The target was a bacterial phage protein.

Target sequence: MDKVTYRISINDFHTDPDKCRTLELDVDYPTKEEAAAAGWAIVEAFALIHGLGYENQGDRFMAFYQGGENDGLGALTIEVYDSNGQPAEL

Starting minibinder: GIKIKTEPNPKNKYKGSGKGKKAPSPYSVLPESILKALAKKYPYLDVDEEFLEFVEEVVELAAKEIKKIREALLLQ

The predicted pose of the binder on its target:
Amino acid sequence: MDKVTYRISINDFHTDPDKCRTLELDVDYPTKEEAAAAGWAIVEAFALIHGLGYENQGDRFMAFYQGGENDGLGALTIEVYDSNGQPAEL
Amino acid sequence: GIKIKTEPNPKNKYKGSGKGKKAPSPYSVLPESILKALAKKYPYLDVDEEFLEFVEEVVELAAKEIKKIREALLLQ
């Protein structure tokens, strides 16, 4: 029986679209919980650094702007996928 | 190593809930002391190299904390 592993995809959004980027982490996690723990650590630390809100939306983790002209706009998203390409529910 | 692919992604309609749910998650593994140390070490993450270092360090720290949790659970 083949073992399913998990990977993290990160989107780093900026208000300047030329600075937006996608990261693919070359780390295979043995469980969803480990991948999600790593992803949550990233979004939480990022949000603390930049003074952002953050939340688990079920299909992704998101850091987002609070206040100002960009209120609620996503700044960073994190998704978890299994080795079959299926998105993991968080 | 971590692979990085940079591409435009201007999803300015992508929105949070508006409440800034800073509530703990069942996935939370980093203690606040480590989070504060990261914020002190990385005050600005606009440069790709610093963002890569940040991500790699956070992933390593999370792996260490997960290992501690597993070891604690195995001792029960």
């Amino acid at each position: 029986m083949d073992k399913v592993t998990y990977r993290i995809s990160i989107n780093d959004f900026h208000t300047d679209p030329d600075k937006c980027r996608t990261l693919e982490l070359d780390v295979d996690y043995p469980t969803k919980e480990e991948a999600a723990a790593a992803g949550w650590a990233i979004v939480e630390a990022f949000a603390l650094i930049h003074g952002l809100g953050y939340e688990n939306q079920g299909d992704r983790f998101m850091a987002f702007y609070q206040g100002g002209e960009n209120d609620g706009l996503g700044a960073l998203t994190i998704e978890v996928y299994d080795s079959n390409g299926q998105p993991a529910e968080l | 190593g971590i692979k990085i692919k940079t591409e435009p992604n201007p999803k300015n309609k992508y929105k949070g809930s508006g409440k800034g749910k800073k509530a703990p998650s069942p996935y939370s593994v980093l203690p606040e002391s480590i989070l504060k140390a990261l914020a002190k070490k990385y005050p600005y993450l606009d440069v790709d190299e610093e963002f890569l270092e940040f991500v790699e360090e956070v992933v390593e720290l999370a792996a260490k904390e997960i290992k501690k949790i597993r070891e604690a659970l195995l001792l029960q």

Every structure and binding effect described here was computed, and none was measured.

The first mutant was p.Lys15Arg/p.Ala62Asn. The backbone of binder Lys15 hydrogen-bonded to target Gln57, and Ala62, in the binder's second helix, rested on target Ala38. With these substitutions, the binder likely ranked far below the starting design, which remained the incumbent, or best so far. No reliable pose emerged, so the cause was unclear.

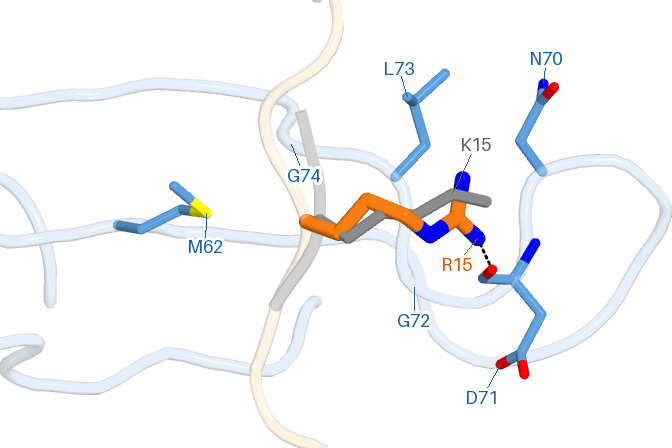
Binder p.Lys15Arg near target Asp71, Gly72 and Leu73, with the old side chain gray, the new one orange and target residues blue. Each close-up shows one of several predicted models, with close polar atoms joined by dashes; only those that persist from model to model count as bonds in the text.

In p.Lys11Met/p.Asp46Thr/p.Val59Leu, the original residues only grazed the target: Lys11 at Phe13, Asp46 at His14, and Val59 at Leu25, Tyr29 and Ile42. In the predictions, the trio appeared to compromise binding severely. The complex could not be modelled with confidence, and such faint contacts did not explain why.

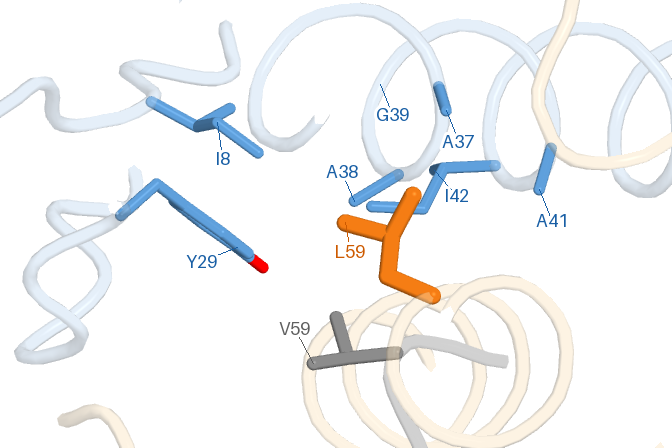
Binder p.Val59Leu overlaid on the incumbent's pose, near target Tyr29 and Ile42.

Next came p.Lys5Ile/p.Phe51Leu. Lys5, on the binder's strand, formed a salt bridge with target Glu24, while helical Phe51 packed against target Asp12, Arg21, Leu23, Phe46 and Leu76. Computed binding was essentially unaltered, and the incumbent stayed. Leu51 retained only target Asp12 and Leu23, but Ile5 and binder Gly1 made backbone hydrogen bonds with target Thr22 and Asp26, respectively. Strand pairing may have offset the lost packing and salt bridge.

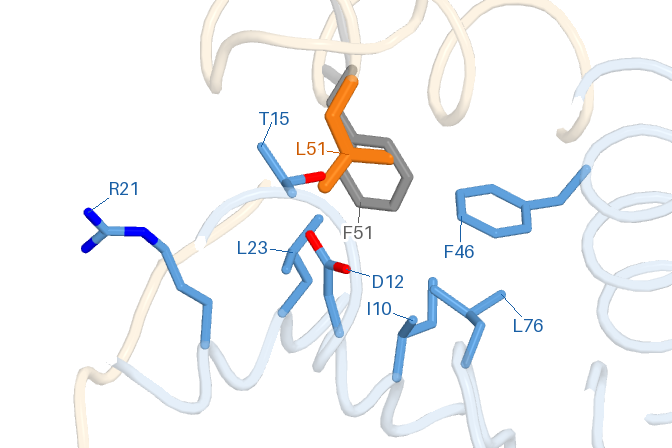
Binder p.Phe51Leu among target Asp12, Leu23, Phe46 and Leu76.

The mutant p.Asn9Ser/p.Leu38Tyr/p.Phe51Trp revisited that pocket. Binder Asn9 had contacted target Asn11 and Phe13, and Leu38 had brushed target Ala45 and Ile49. This binder likely ranked below the incumbent. Ser9 bonded to the backbone of target Cys20 and Arg21, Tyr38 stayed peripheral, and Trp51 hydrogen-bonded to target Asp12. However, binder Leu45 and Val55 lost target Phe46 and Ile10, respectively, so the bulky indole may have displaced its neighbors.

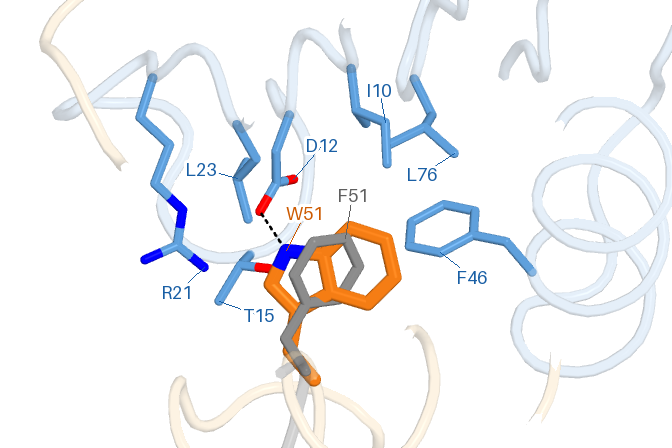
Binder p.Phe51Trp among target Asp12, Leu23, Phe46 and Leu76.

In p.Ile2Leu/p.Val55Arg, both original residues lay against target Leu25, and Val55 also met target Ile10. The modelling suggested that the pair badly compromised binding. It gave no dependable pose, but pushing a charged arginine into a hydrophobic patch was a plausible cause.

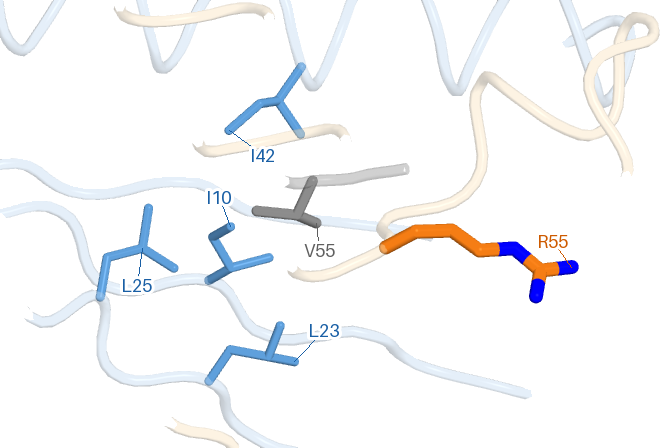
Binder p.Val55Arg overlaid on the incumbent's pose, near target Ile10 and Leu25.

The mutant p.Glu7Ser/p.Phe51Met/p.Ala62Asn combined the pocket residue Phe51, Ala62 against target Ala38, and strand residue Glu7, which skimmed target Cys20, Arg21 and Thr22. The computed result was tighter binding, and all three substitutions entered the new incumbent. Ser7 paired its backbone with target Thr22, Met51 packed on target Leu23 and Phe46, and Asn62 met target Ala41. Better strand pairing and a flexible pocket residue may have outweighed binder Val29 and Ile66 slipping off target Ala37, though no substitution was isolated.

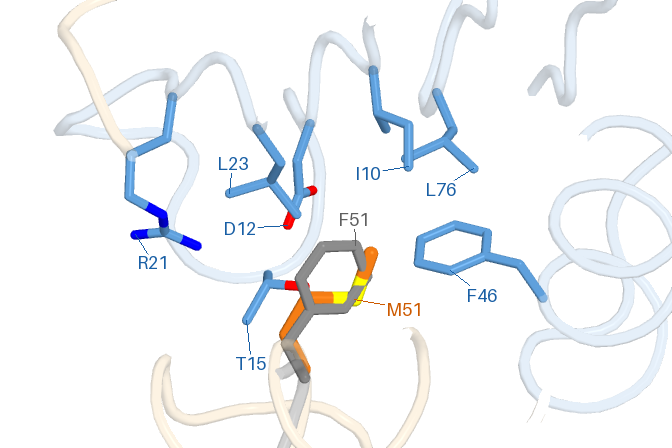
Binder p.Phe51Met among target Asp12, Leu23 and Phe46.

Then came p.Ile4Ala/p.Gly16Pro/p.Tyr42Met. Binder Ile4 packed on target Leu23, Gly16 shared a backbone hydrogen bond with target Gly72, and Tyr42 grazed target Ile49. With these changes, the binder likely fell far below the incumbent. Ala4 scarcely reached target Leu23, and Met42 remained marginal. Pro16 packed on target Phe64 and Gly72 without the hydrogen bond, and binder Tyr14 lost its bond to target Gly74. Proline, rigid and lacking an amide hydrogen, probably disturbed this loop.

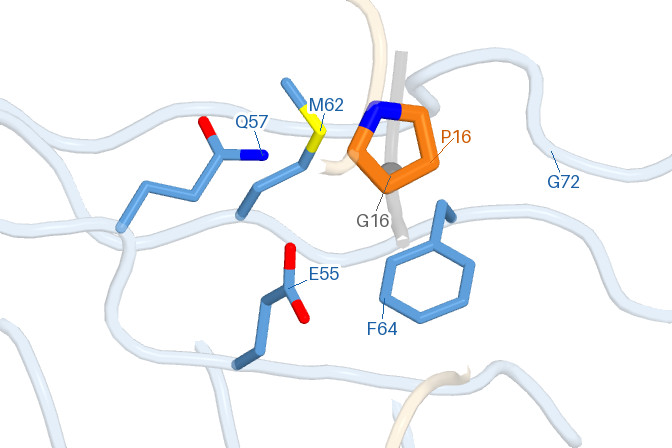
Binder p.Gly16Pro near target Phe64 and Gly72.

The mutant p.Leu30Tyr/p.Leu35Ile/p.Val58Lys altered residues facing a target helix: Leu30 at Ala41, Leu35 at Glu44 and Ala45, and Val58 at Ala41 and Ile42. Predicted binding appeared to suffer greatly. Without a trustworthy pose, one could only infer that this largely nonpolar surface had little room for tyrosine or for lysine's charge.

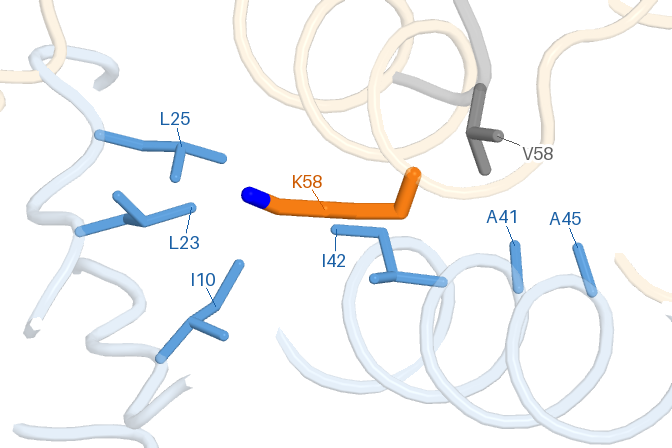
Binder p.Val58Lys overlaid on the incumbent's pose, near target Ala41 and Ile42.

Before p.Lys5Arg/p.Asn9Ala, the incumbent's Lys5 paired its backbone with target Glu24. Its Asn9 hydrogen-bonded to the backbone of target Asp12, Cys20 and Arg21, and packed on target Phe13, Cys20 and Arg21. The pair was computed to bind more tightly and was carried forward as the incumbent. Arg5 kept the backbone bond and added packing on target Glu24, despite approaching the like-charged target Arg7. Ala9 kept its packing and the bond to target Cys20, while binder Ile4, Ala39 and Met51 gained target Leu25, Ile49 and Asp12, respectively. Closer packing may have outweighed the lost polar contacts, including binder Asp48's salt bridge to target Arg21.

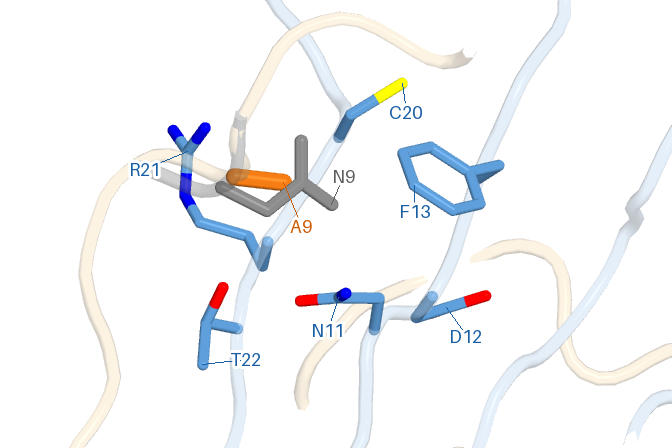
Binder p.Asn9Ala near target Phe13, Cys20 and Arg21.

In p.Ser7Arg/p.Tyr14Arg/p.Asp48Thr, binder Ser7 had paired with target Thr22, and Asp48 now barely reached target Arg21. Loop residue Tyr14 had packed among target Phe13, Arg60, Met62 and Thr77, with a backbone bond to target Gly74. This binder likely ranked far below the incumbent. Its placement was uncertain, but losing the aromatic ring and setting a positive charge beside target Arg60 were plausible costs.

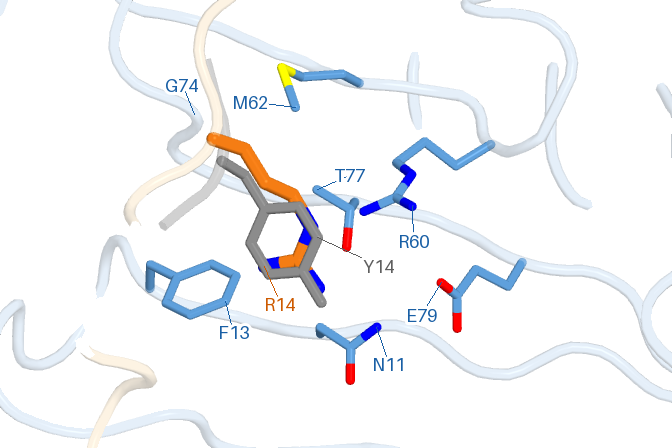
Binder p.Tyr14Arg near target Phe13, Arg60, Met62 and Thr77.

Next was p.Asn12Arg/p.Ser28Ala. Binder Asn12 lay on target Phe13 and hydrogen-bonded to the backbone of target Gly74, while Ser28 brushed target Trp40 and Glu44. In the calculations, these substitutions appeared to compromise binding. Arg12 lost the bond and hardly touched target Phe13, and Ala28 stayed peripheral. Asparagine's short amide probably suited this loop better.

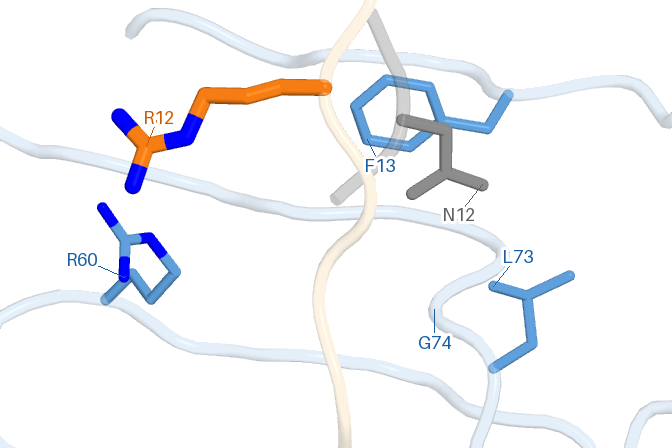
Binder p.Asn12Arg near target Phe13 and Gly74.

The mutant p.Phe54Lys/p.Asn62Tyr changed the second helix, where Phe54 covered target Ala45, Phe46 and Ile49, and Asn62 met target Ala41. Computed binding was much weaker, with no convincing pose. Lysine would be a poor partner for that hydrophobic patch, and tyrosine may have crowded the target helix.

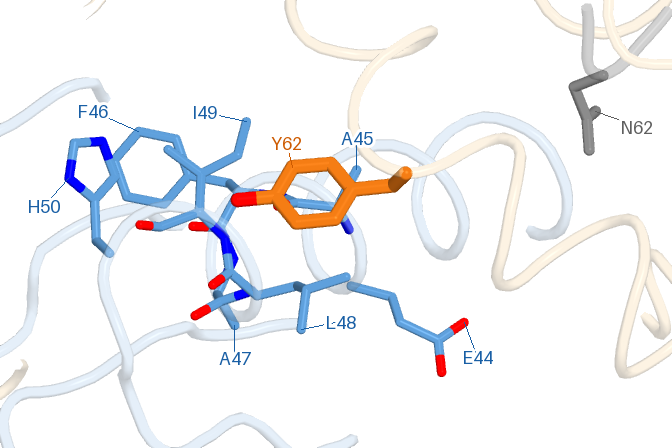
Binder p.Asn62Tyr overlaid on the incumbent's pose, with target Ala45, Phe46 and Ile49 drawn.

In p.Pro10Leu/p.Asn62Ala, binder Pro10 had packed on target Asn11, and Asn62, against target Ala41, reverted to its starting identity. The binder likely ranked below the incumbent. Leu10 found no stable partner, and Ala62 only grazed target Ala38 and Ala41. Binder Ile4 and Thr6 also lost target Leu25 and Leu23, respectively, suggesting a loosened strand, although either substitution could have been responsible.

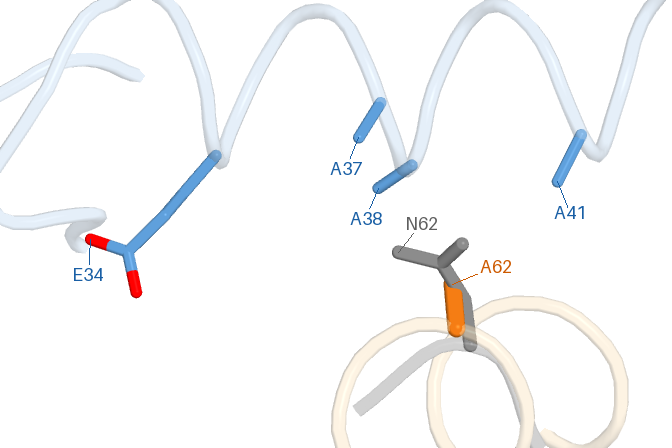
Binder p.Asn62Ala near target Ala38 and Ala41.

Then came p.Ala39Val/p.Arg70Met. Ala39, in the binder's first helix, sat against target Leu48 and Ile49, and Arg70 formed a salt bridge with target Glu34. The pair appeared to cut predicted binding sharply. No pose was credible, but branched valine may have crowded a close fit, and methionine could not keep the salt bridge.

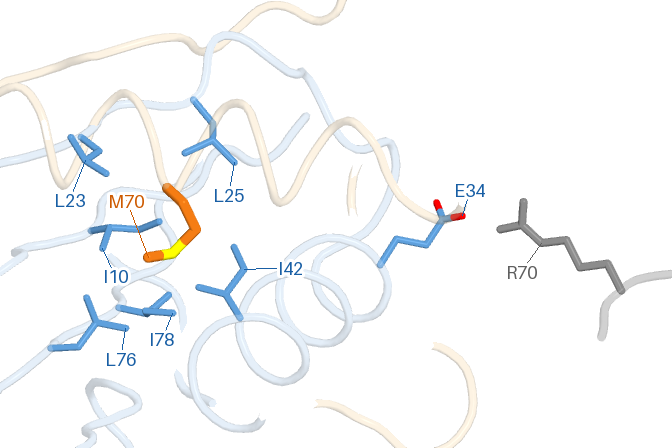
Binder p.Arg70Met overlaid on the incumbent's pose, with target Glu34 and Ile42 drawn.

The mutant p.Ala9Lys/p.Lys21Arg/p.Phe54Met involved Ala9, tucked against target Phe13, Cys20 and Arg21; Lys21, packed on and hydrogen-bonded to target Tyr54; and Phe54, over target Ala45, Phe46 and Ile49. The computation gave far weaker binding. The pose shifted: Lys9 formed a salt bridge with target Asp18, Arg21 touched target Trp40 and Tyr54, and Met54 moved to target Val27. These new contacts apparently could not replace the packing lost at binder positions 9 and 54.

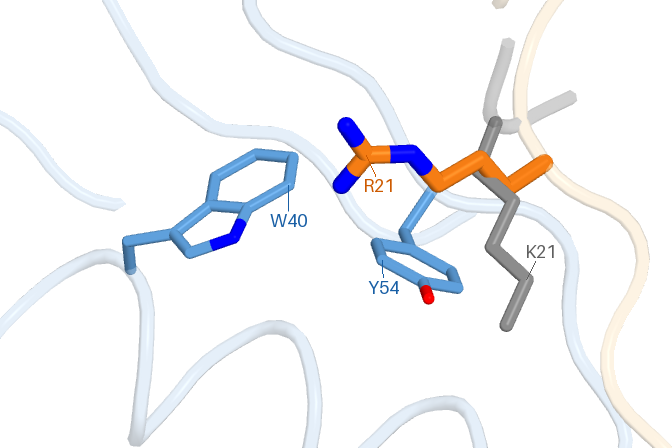
Binder p.Lys21Arg beside target Trp40 and Tyr54.

In p.Ser7Gln/p.Lys19His/p.Arg70Ser, binder Ser7 had paired with target Thr22, Lys19 had skimmed target Phe64 and Gln66, and Arg70 had bridged to target Glu34. This binder likely ranked far below the incumbent, and no dependable complex was found. Removing Arg70 had again accompanied a large drop, implicating the salt bridge without isolating it.

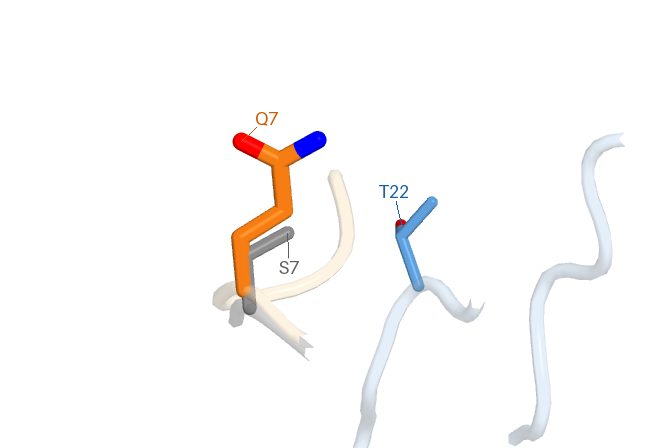
Binder p.Ser7Gln beside target Thr22.

Next was p.Ser7Arg/p.Asn12Pro/p.Lys15Arg, at binder residues that hydrogen-bonded to target Thr22, Gly74 and Gln57, respectively. As modelled, the combination appeared to compromise binding. Arg7 added a salt bridge to target Glu24, and Arg15 reached target Asp71 and Gly72, but Pro12 lost the bond to target Gly74. Both replacements of Asn12 had thus given up this bond, which may have mattered more than the added contacts.

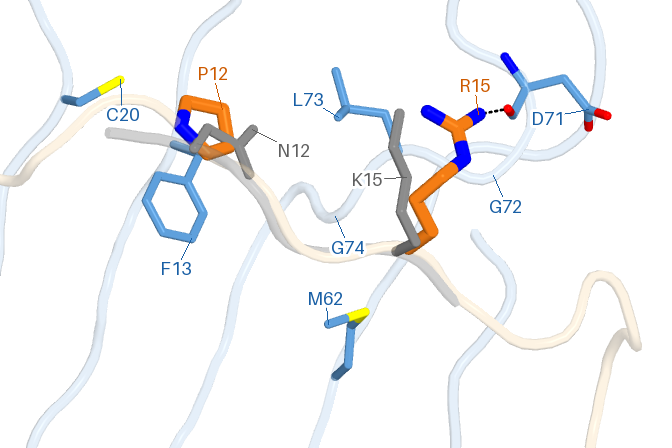
Binder p.Lys15Arg/p.Asn12Pro near target Phe13, Asp71, Gly72 and Gly74.

The mutant p.Tyr14Gln/p.Tyr42Gly replaced binder Tyr14, set among target Phe13, Arg60, Met62 and Thr77, and Tyr42, which grazed target Ile49. Computed binding was far weaker. Gln14 hydrogen-bonded to target Arg60 and kept target Met62 and Gly74, but lost target Phe13 and Thr77. A polar bond probably could not replace the ring's packing, and Gly42, still marginal at the interface, may have destabilized the binder's fold.

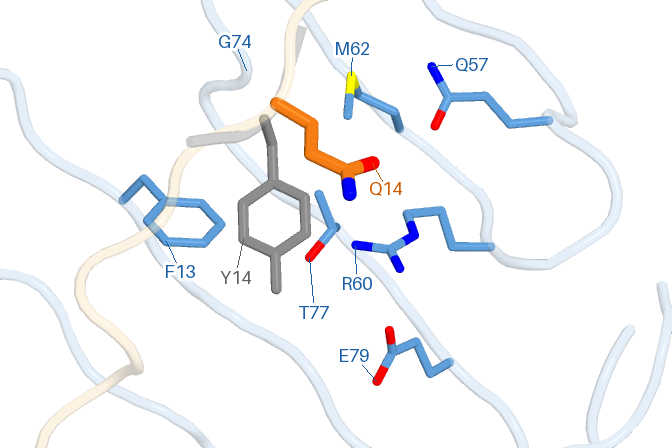
Binder p.Tyr14Gln near target Phe13, Arg60, Met62 and Thr77.

The best design therefore carried p.Lys5Arg/p.Glu7Ser/p.Asn9Ala/p.Phe51Met/p.Ala62Asn. It was predicted to bind far better than the starting design, through a confidently modelled interface.

Final sequence: GIKIRTSPAPKNKYKGSGKGKKAPSPYSVLPESILKALAKKYPYLDVDEEMLEFVEEVVELNAKEIKKIREALLLQ

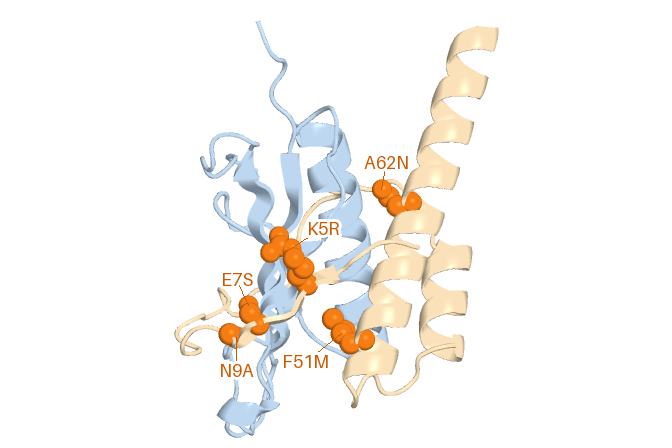
The final complex, with the target pale blue, the binder pale orange and the side chains that differ from the start as orange spheres.

Overall, the predictions favored a binder strand pairing with target Thr22, Glu24 and Asp26, with Ile4 against target Leu23 and Leu25 and a small residue at position 9. In the binder's loop, they favored aromatic Tyr14 near target Phe13 and Met62, with Asn12 and Gly16 bonding to target Gly74 and Gly72. Hydrophobic binder residues, notably flexible Met51, aromatic Phe54 and compact Val55 and Val58, covered target Ile10, Leu23, Ile42, Phe46 and Ile49, while binder Arg70 paired with target Glu34. The predictions argued against charges at binder positions 54, 55 and 58, extra bulk at 9, 39, 51 and 62, and proline at 12 or 16. Because substitutions always came in groups, each of these preferences remained an inference.